# Fitting a minibinder to a DUF1311 protein

This site poses a problem of mixed chemistry: aromatic and aliphatic side chains lie beside loops whose polar groups need hydrogen bonds, either from water or from a partner. The target is a DUF1311 domain-containing protein from Gammaproteobacteria, and the partner is a helical minibinder of 92 residues.

Target sequence: MKVWIFTLLGMLTLDTAQVWANGVSQGYTQCMNNSYGKISQSQKCIKTEQKAQTKRLKKHYKAYVKRSAGNASNIQQQHQLWENRVKQRCYLSTQSDFAALQRAQCVLLQTAERADYYQGQFVGIK

Starting binder: IMQMIIWWYRVVKNNPLSLQDEIDAAQVMIQLTQQLIQQLRQMTDRRQRRRIARRAIRSVERLIRILTDPALRELRRQLRQLVRQLRRILRQ

Structure prediction before any mutation:
Amino acid sequence: MKVWIFTLLGMLTLDTAQVWANGVSQGYTQCMNNSYGKISQSQKCIKTEQKAQTKRLKKHYKAYVKRSAGNASNIQQQHQLWENRVKQRCYLSTQSDFAALQRAQCVLLQTAERADYYQGQFVGIK
Amino acid sequence: IMQMIIWWYRVVKNNPLSLQDEIDAAQVMIQLTQQLIQQLRQMTDRRQRRRIARRAIRSVERLIRILTDPALRELRRQLRQLVRQLRRILRQ
């Protein structure tokens, strides 16, 4: 298997330098920058990236569980706990467009971070 | 984190926000800035640390200036305290 690190050349760009905030794609970063903080445009950026990051999370979660056959039940339990933590951490009772944006970005970043966590688990079971 | 600080400032600047939204935005900015300060204190590259601290100060001060509602006085005070901590990092 060709081990491909996301630390690629260039910025924008395939470089190891932090182009991506918390594992999100370069396309998301450009989309958010071009939105200039406008809520409706930012929501579109987040929605598109959330779809991609959910697929990436699912892919790496399944691979991680498969690599850890003897520990699979514990990993699945920790994944459910993580899902509950995201709901609690990103919860907002406010019913504004701003609150919806805030929650959506919170969920996106948590999703990308967890996908990175599963993708990067090749230094051990931890 | 620094890009999130800049982006959140732009959200506050460029959208009509209710008072509750401004409270929530100020609290998010406080949390992000506290996390950035913790990271900067652990950073060994002095030149990069100073560059990031200067950008953070600029963004947080700009946010303070647009969060003018009197109800936000305590949150502005906390933000100004974080700016002082960032300025101490600049002096290191």

Nothing here is measured in the laboratory; structures and outcomes alike are computed. Each round compares a variant with the reference, meaning the best design so far.

## The binder's periphery

Problem: If the Q31F variant were made, would it lose grip on the target?

Solution: No, its predicted grip stays about the same. Neither glutamine nor phenylalanine at this helix 2 position touches the target steadily. The pose shifts and binder Trp8 loses its hydrogen bond to target Gln105, at no evident cost. The start remains the reference.

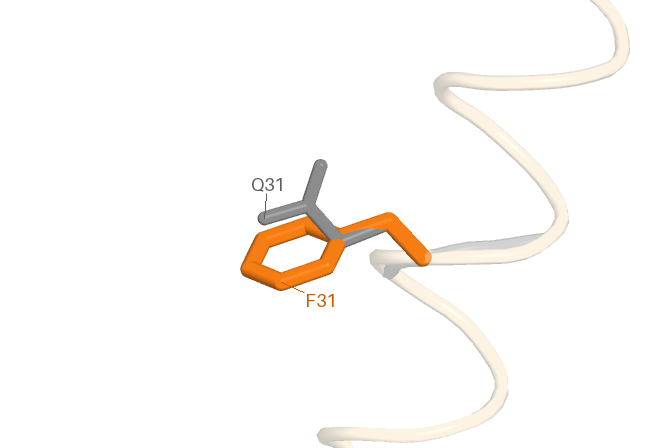
Q31F, with the old side chain gray and the new one orange; target residues, blue in the close-ups, are too distant to appear here. These views use one predicted model apiece and draw its polar contacts as dashes; some don't hold up in repeat predictions, and the text doesn't count them.

Problem: The claim is that L75E binds better than the reference. Agree or disagree?

Solution: Disagree; it is modelled as about equal and is not kept. This helix 4 position has no lasting target contact before or after, which may explain why adding a charge matters little.

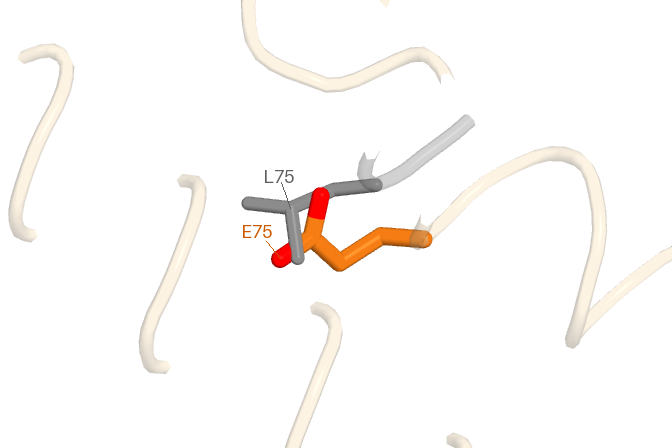
L75E, with no target residue near enough to draw.

## The first helix and the target's loops

Problem: Weaker or stronger: the binder with L17N?

Solution: Far weaker, by prediction, so leucine stays. Binder Leu17, in the loop after helix 1, rests against target Phe98. The asparagine variant cannot be placed reliably on the target, so its contacts are unknown. Losing a nonpolar side chain may unsettle the loop or the interface beside it.

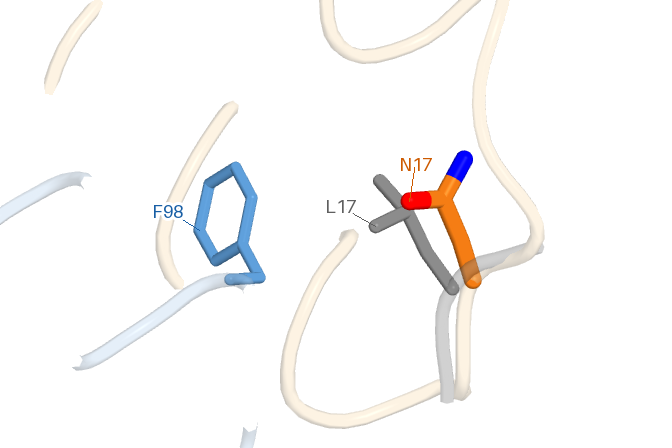
L17N laid onto the earlier design's pose, beside target Phe98.

Problem: Is M4Q something I'd regret ordering, binding-wise?

Solution: Not really; computed binding is essentially unchanged. Binder Met4, in helix 1, lies against target Leu109, whereas glutamine finds no steady partner. That hydrophobic contact appears dispensable, and the reference stands.

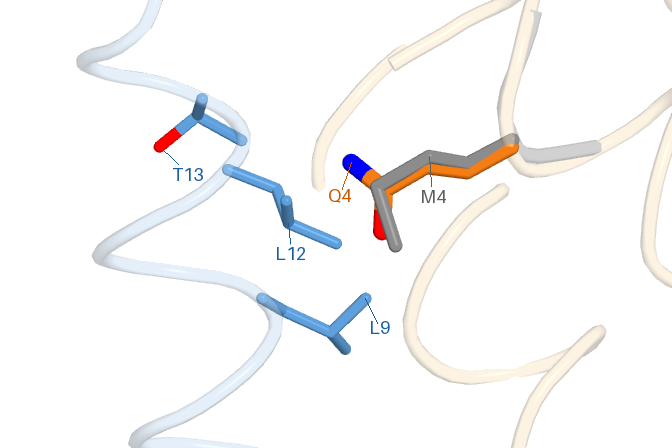
M4Q near target Leu9, Leu12 and Thr13, with the old binder laid onto the new pose.

Problem: How would you categorise W8V: affinity-enhancing, affinity-reducing or affinity-neutral?

Solution: Affinity-enhancing in the model, and it becomes the reference. Binder Trp8, in helix 1, touches target Phe98 and Gln102 and hydrogen-bonds to Gln105. Valine keeps only the Phe98 contact.

As the pose shifts, binder Trp7 trades target Gln105 for Phe98, and binder Val11 trades target Leu101 for Ile39. Binder Asp21 gains a hydrogen bond to the backbone of target Asp97, while binder Leu17 leaves Phe98. The smaller side chain probably lets its neighbours settle into a better fit.

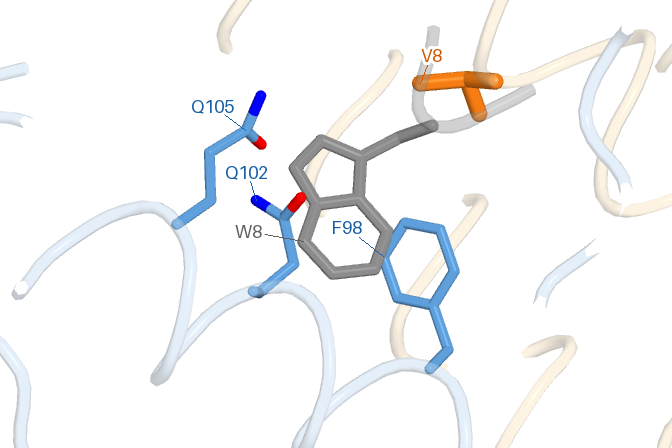
W8V with target Phe98, Gln102 and Gln105.

Problem: If the D21E variant were made, would it lose grip on the target?

Solution: Yes, its grip is expected to loosen, so it is set aside. Binder Asp21, in helix 2, hydrogen-bonds to target Ser96 and the backbone of Asp97 and Phe98. Glutamate has the same charge but holds none of these contacts, perhaps because its extra methylene does not fit. In the shifted pose, binder Trp7 loses target Phe98 and binder Met4 reaches target Cys106.

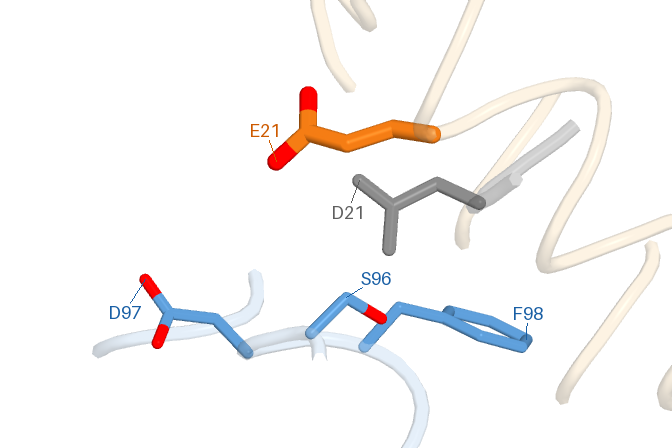
D21E with target Ser96, Asp97 and Phe98.

Problem: The claim is that I1S binds better than the reference. Agree or disagree?

Solution: Agree, it is predicted to bind far better, making I1S/W8V the reference. Isoleucine at the binder's N-terminus has no steady target contact, while serine touches target Leu12. The pose shifts, and binder Gln35 meets target Ile5 and Leu9. A smaller terminal residue may make room for this hydrophobic stretch, though these contacts hardly explain so large a gain.

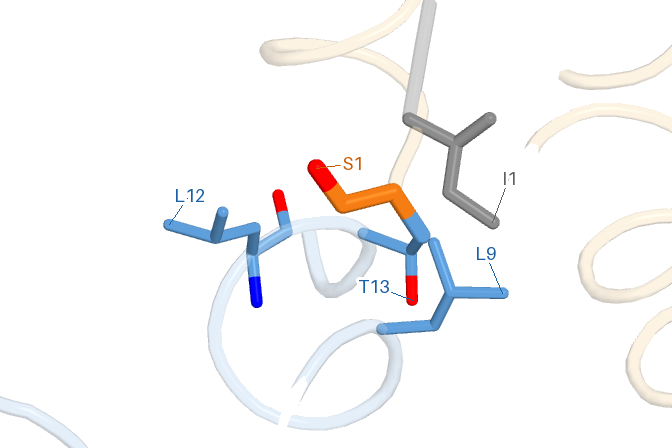
I1S with target Leu9, Leu12 and Thr13.

Problem: Weaker or stronger: the binder with D21N?

Solution: Weaker, as modelled, so aspartate stays. Asparagine removes a negative charge near target Asp97 and preserves the backbone hydrogen bonds, but loses the bond to target Ser96. As the pose moves, binder Gln20 also leaves Ser96, and binder Gln35 leaves target Ile5 and Leu9. This wider rearrangement may outweigh any relief from repulsion.

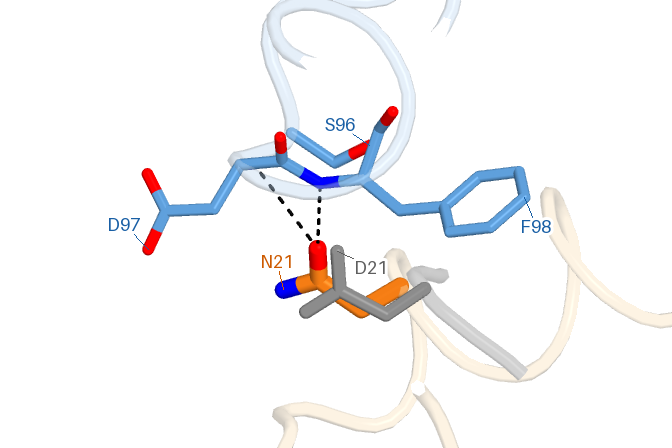
D21N with target Ser96, Asp97 and Phe98.

Problem: Would I regret ordering N15V, as far as binding goes?

Solution: Probably; predicted binding gets far worse, and the replacement is dropped. Binder Asn15, just past helix 1, hydrogen-bonds to the backbone of target Gly37 and Ile39 and nestles against Lys38 and Ile39. Valine touches only Gly37, in a different pose. Its side chain cannot form hydrogen bonds, which suggests that the amide helps set the binder's position.

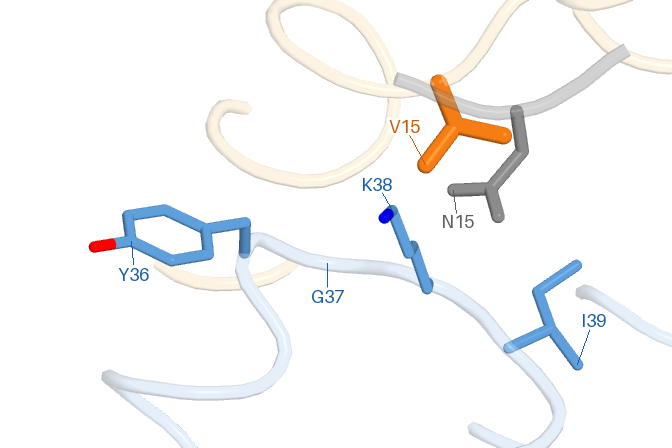
N15V with target Tyr36, Gly37, Lys38 and Ile39.

Problem: Is L17E affinity-enhancing, affinity-reducing or affinity-neutral?

Solution: Strongly affinity-reducing, by computation, and it is not kept. Binder Leu17 now only grazes target Ile39, and the glutamate variant yields no trustworthy pose. So light a contact cannot account for the loss. Since both polar replacements fare badly, leucine may be supporting the binder's own loop.

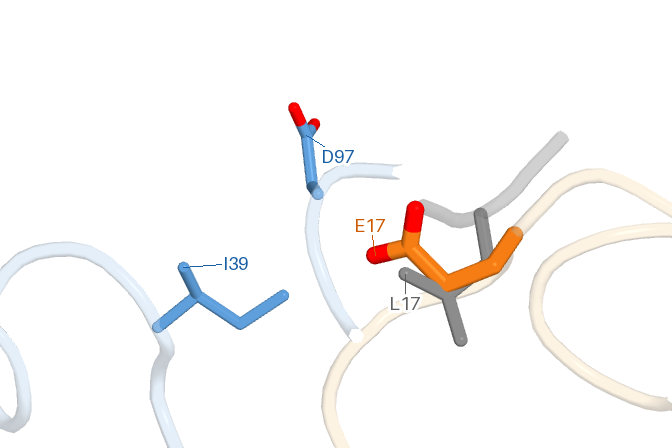
L17E with target Ile39 and Asp97.

## The second and third helices

Problem: If the V28F variant were made, would it lose grip on the target?

Solution: No, its predicted grip tightens greatly, and I1S/W8V/V28F becomes the reference. Both side chains at this helix 2 position meet target Phe98 and Gln102, although the pose shifts. With the partners unchanged, the gain plausibly comes from a broad aromatic ring covering them more fully than valine can.

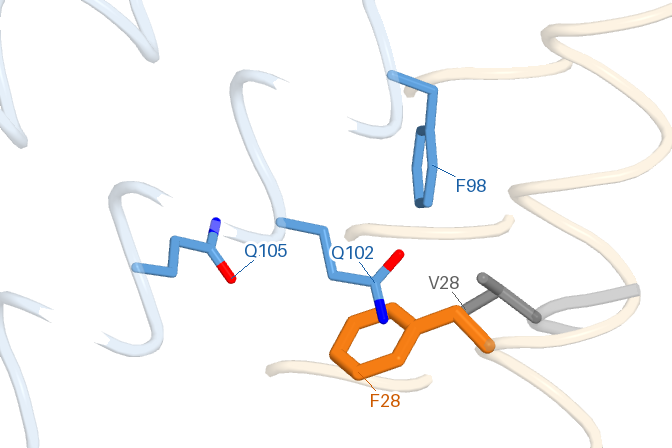
V28F with target Phe98, Gln102 and Gln105.

Problem: The claim is that Q48S binds better than the reference. Agree or disagree?

Solution: Disagree; predicted binding is about equal, so the reference holds. Binder Gln48, in helix 3, merely brushes target Leu14. The shorter serine has no steady contact in the shifted pose, but there is apparently little to lose.

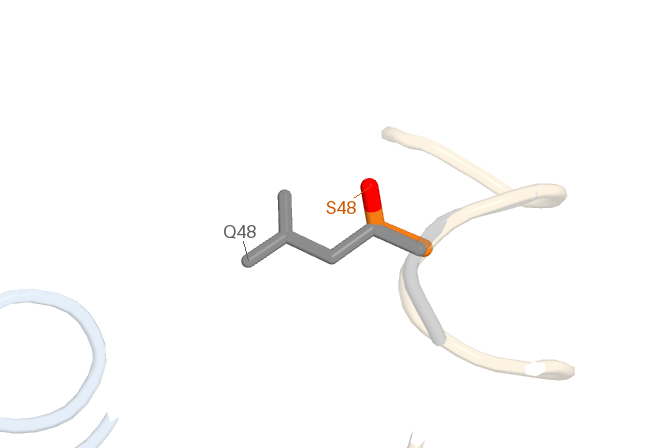
Q48S, with the old binder laid onto the new pose and no target residue close enough to draw.

Problem: Weaker or stronger: the binder with R54K?

Solution: Neither, in the model, and arginine stays. The pose shifts, but the replacement preserves the positive charge at a helix 3 position where neither residue steadily engages the target.

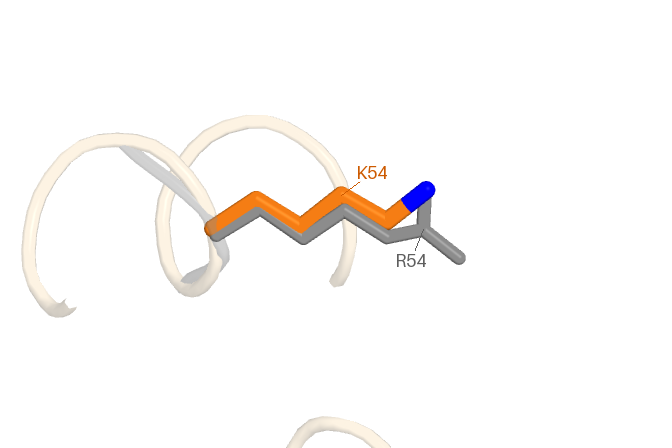
R54K, with the old binder laid onto the new pose and no target residue within drawing range.

## Around target Phe98

Problem: Is V8F an order I'd regret, binding-wise?

Solution: Probably; computed binding gets far worse, so valine is retained. Phenylalanine keeps the contact with target Phe98 and adds Gln102, but the pose shifts. Binder Trp7 loses target Phe98 and gains Trp20, binder Val11 returns from target Ile39 to Leu101, and binder Leu17 regains Phe98. Binder Asp21 loses its bond to the backbone of target Asp97. This largely reverses the rearrangement seen with W8V, suggesting that a bulky ring here displaces its neighbours.

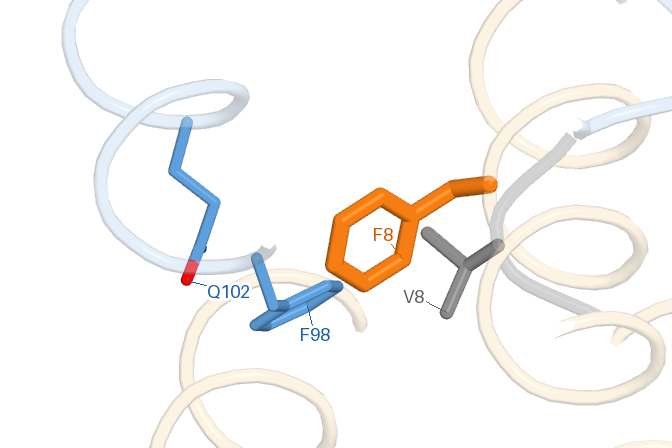
V8F with target Phe98 and Gln102.

Problem: Where does A25L belong: affinity-enhancing, affinity-reducing or affinity-neutral?

Solution: It is predicted to be sharply affinity-reducing and is left out. Alanine and leucine both touch target Phe98 from helix 2. With leucine, however, the pose shifts, and binder Trp7, Val8 and Val11 lose target Gln105, Phe98 and Ile39, respectively. The larger side chain probably acts as a wedge that loosens the fit of helix 1.

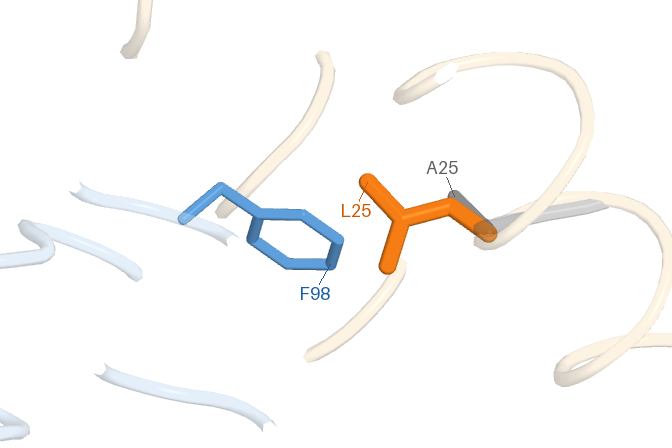
A25L beside target Phe98, with the old binder laid onto the new pose.

Problem: If the D21A variant were made, would it lose grip on the target?

Solution: No, its modelled grip stays about the same, and the reference is unchanged. Alanine gives up aspartate's hydrogen bonds and, in a shifted pose, only skims target Ser96, Asp97 and Phe98. Those bonds may roughly offset the cost of burying a charge near Asp97. Alanine would avoid that cost, while glutamate and asparagine bring polar bulk with poorer bonding. This is tentative, since each replacement faces a different reference.

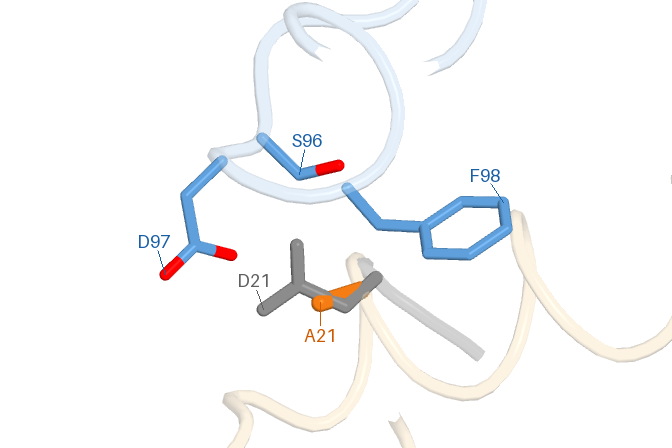
D21A with target Ser96, Asp97 and Phe98.

## The whole interface

The best design overall is I1S/W8V/V28F, predicted to bind far better than the start, with a confidently modelled interface.

Final binder: SMQMIIWVYRVVKNNPLSLQDEIDAAQFMIQLTQQLIQQLRQMTDRRQRRRIARRAIRSVERLIRILTDPALRELRRQLRQLVRQLRRILRQ

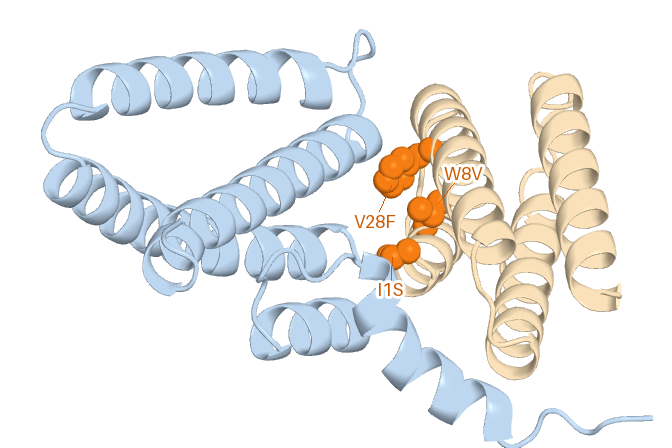
The final complex, with the target pale blue, the binder pale orange and the side chains of I1S/W8V/V28F as orange spheres.

The predictions favor surrounding target Phe98 with nonpolar side chains of well-matched size: binder Trp7 and Val11, a compact valine at 8, a small alanine at 25 and an aromatic ring at 28. They also favor serine over isoleucine at binder position 1, though it has no steady contact in the final model.

At the polar edges, the predictions favor binder Asn15 bonding to the backbone of target Gly37 and Ile39, with a hydrophobic leucine at binder position 17. Position 21 accepts aspartate or alanine. Other modelled contacts go untested: binder Arg10 and Asn14 with target Tyr36, binder Asp24 with target Thr94 and Ser96, binder Ile52 with target Met11, and a salt bridge from binder Arg55 to target Asp15.

On the binder, the predictions argue against large aromatics at 8, extra bulk at 25, polar residues at 17, loss of the amide at 15, and glutamate or asparagine at 21.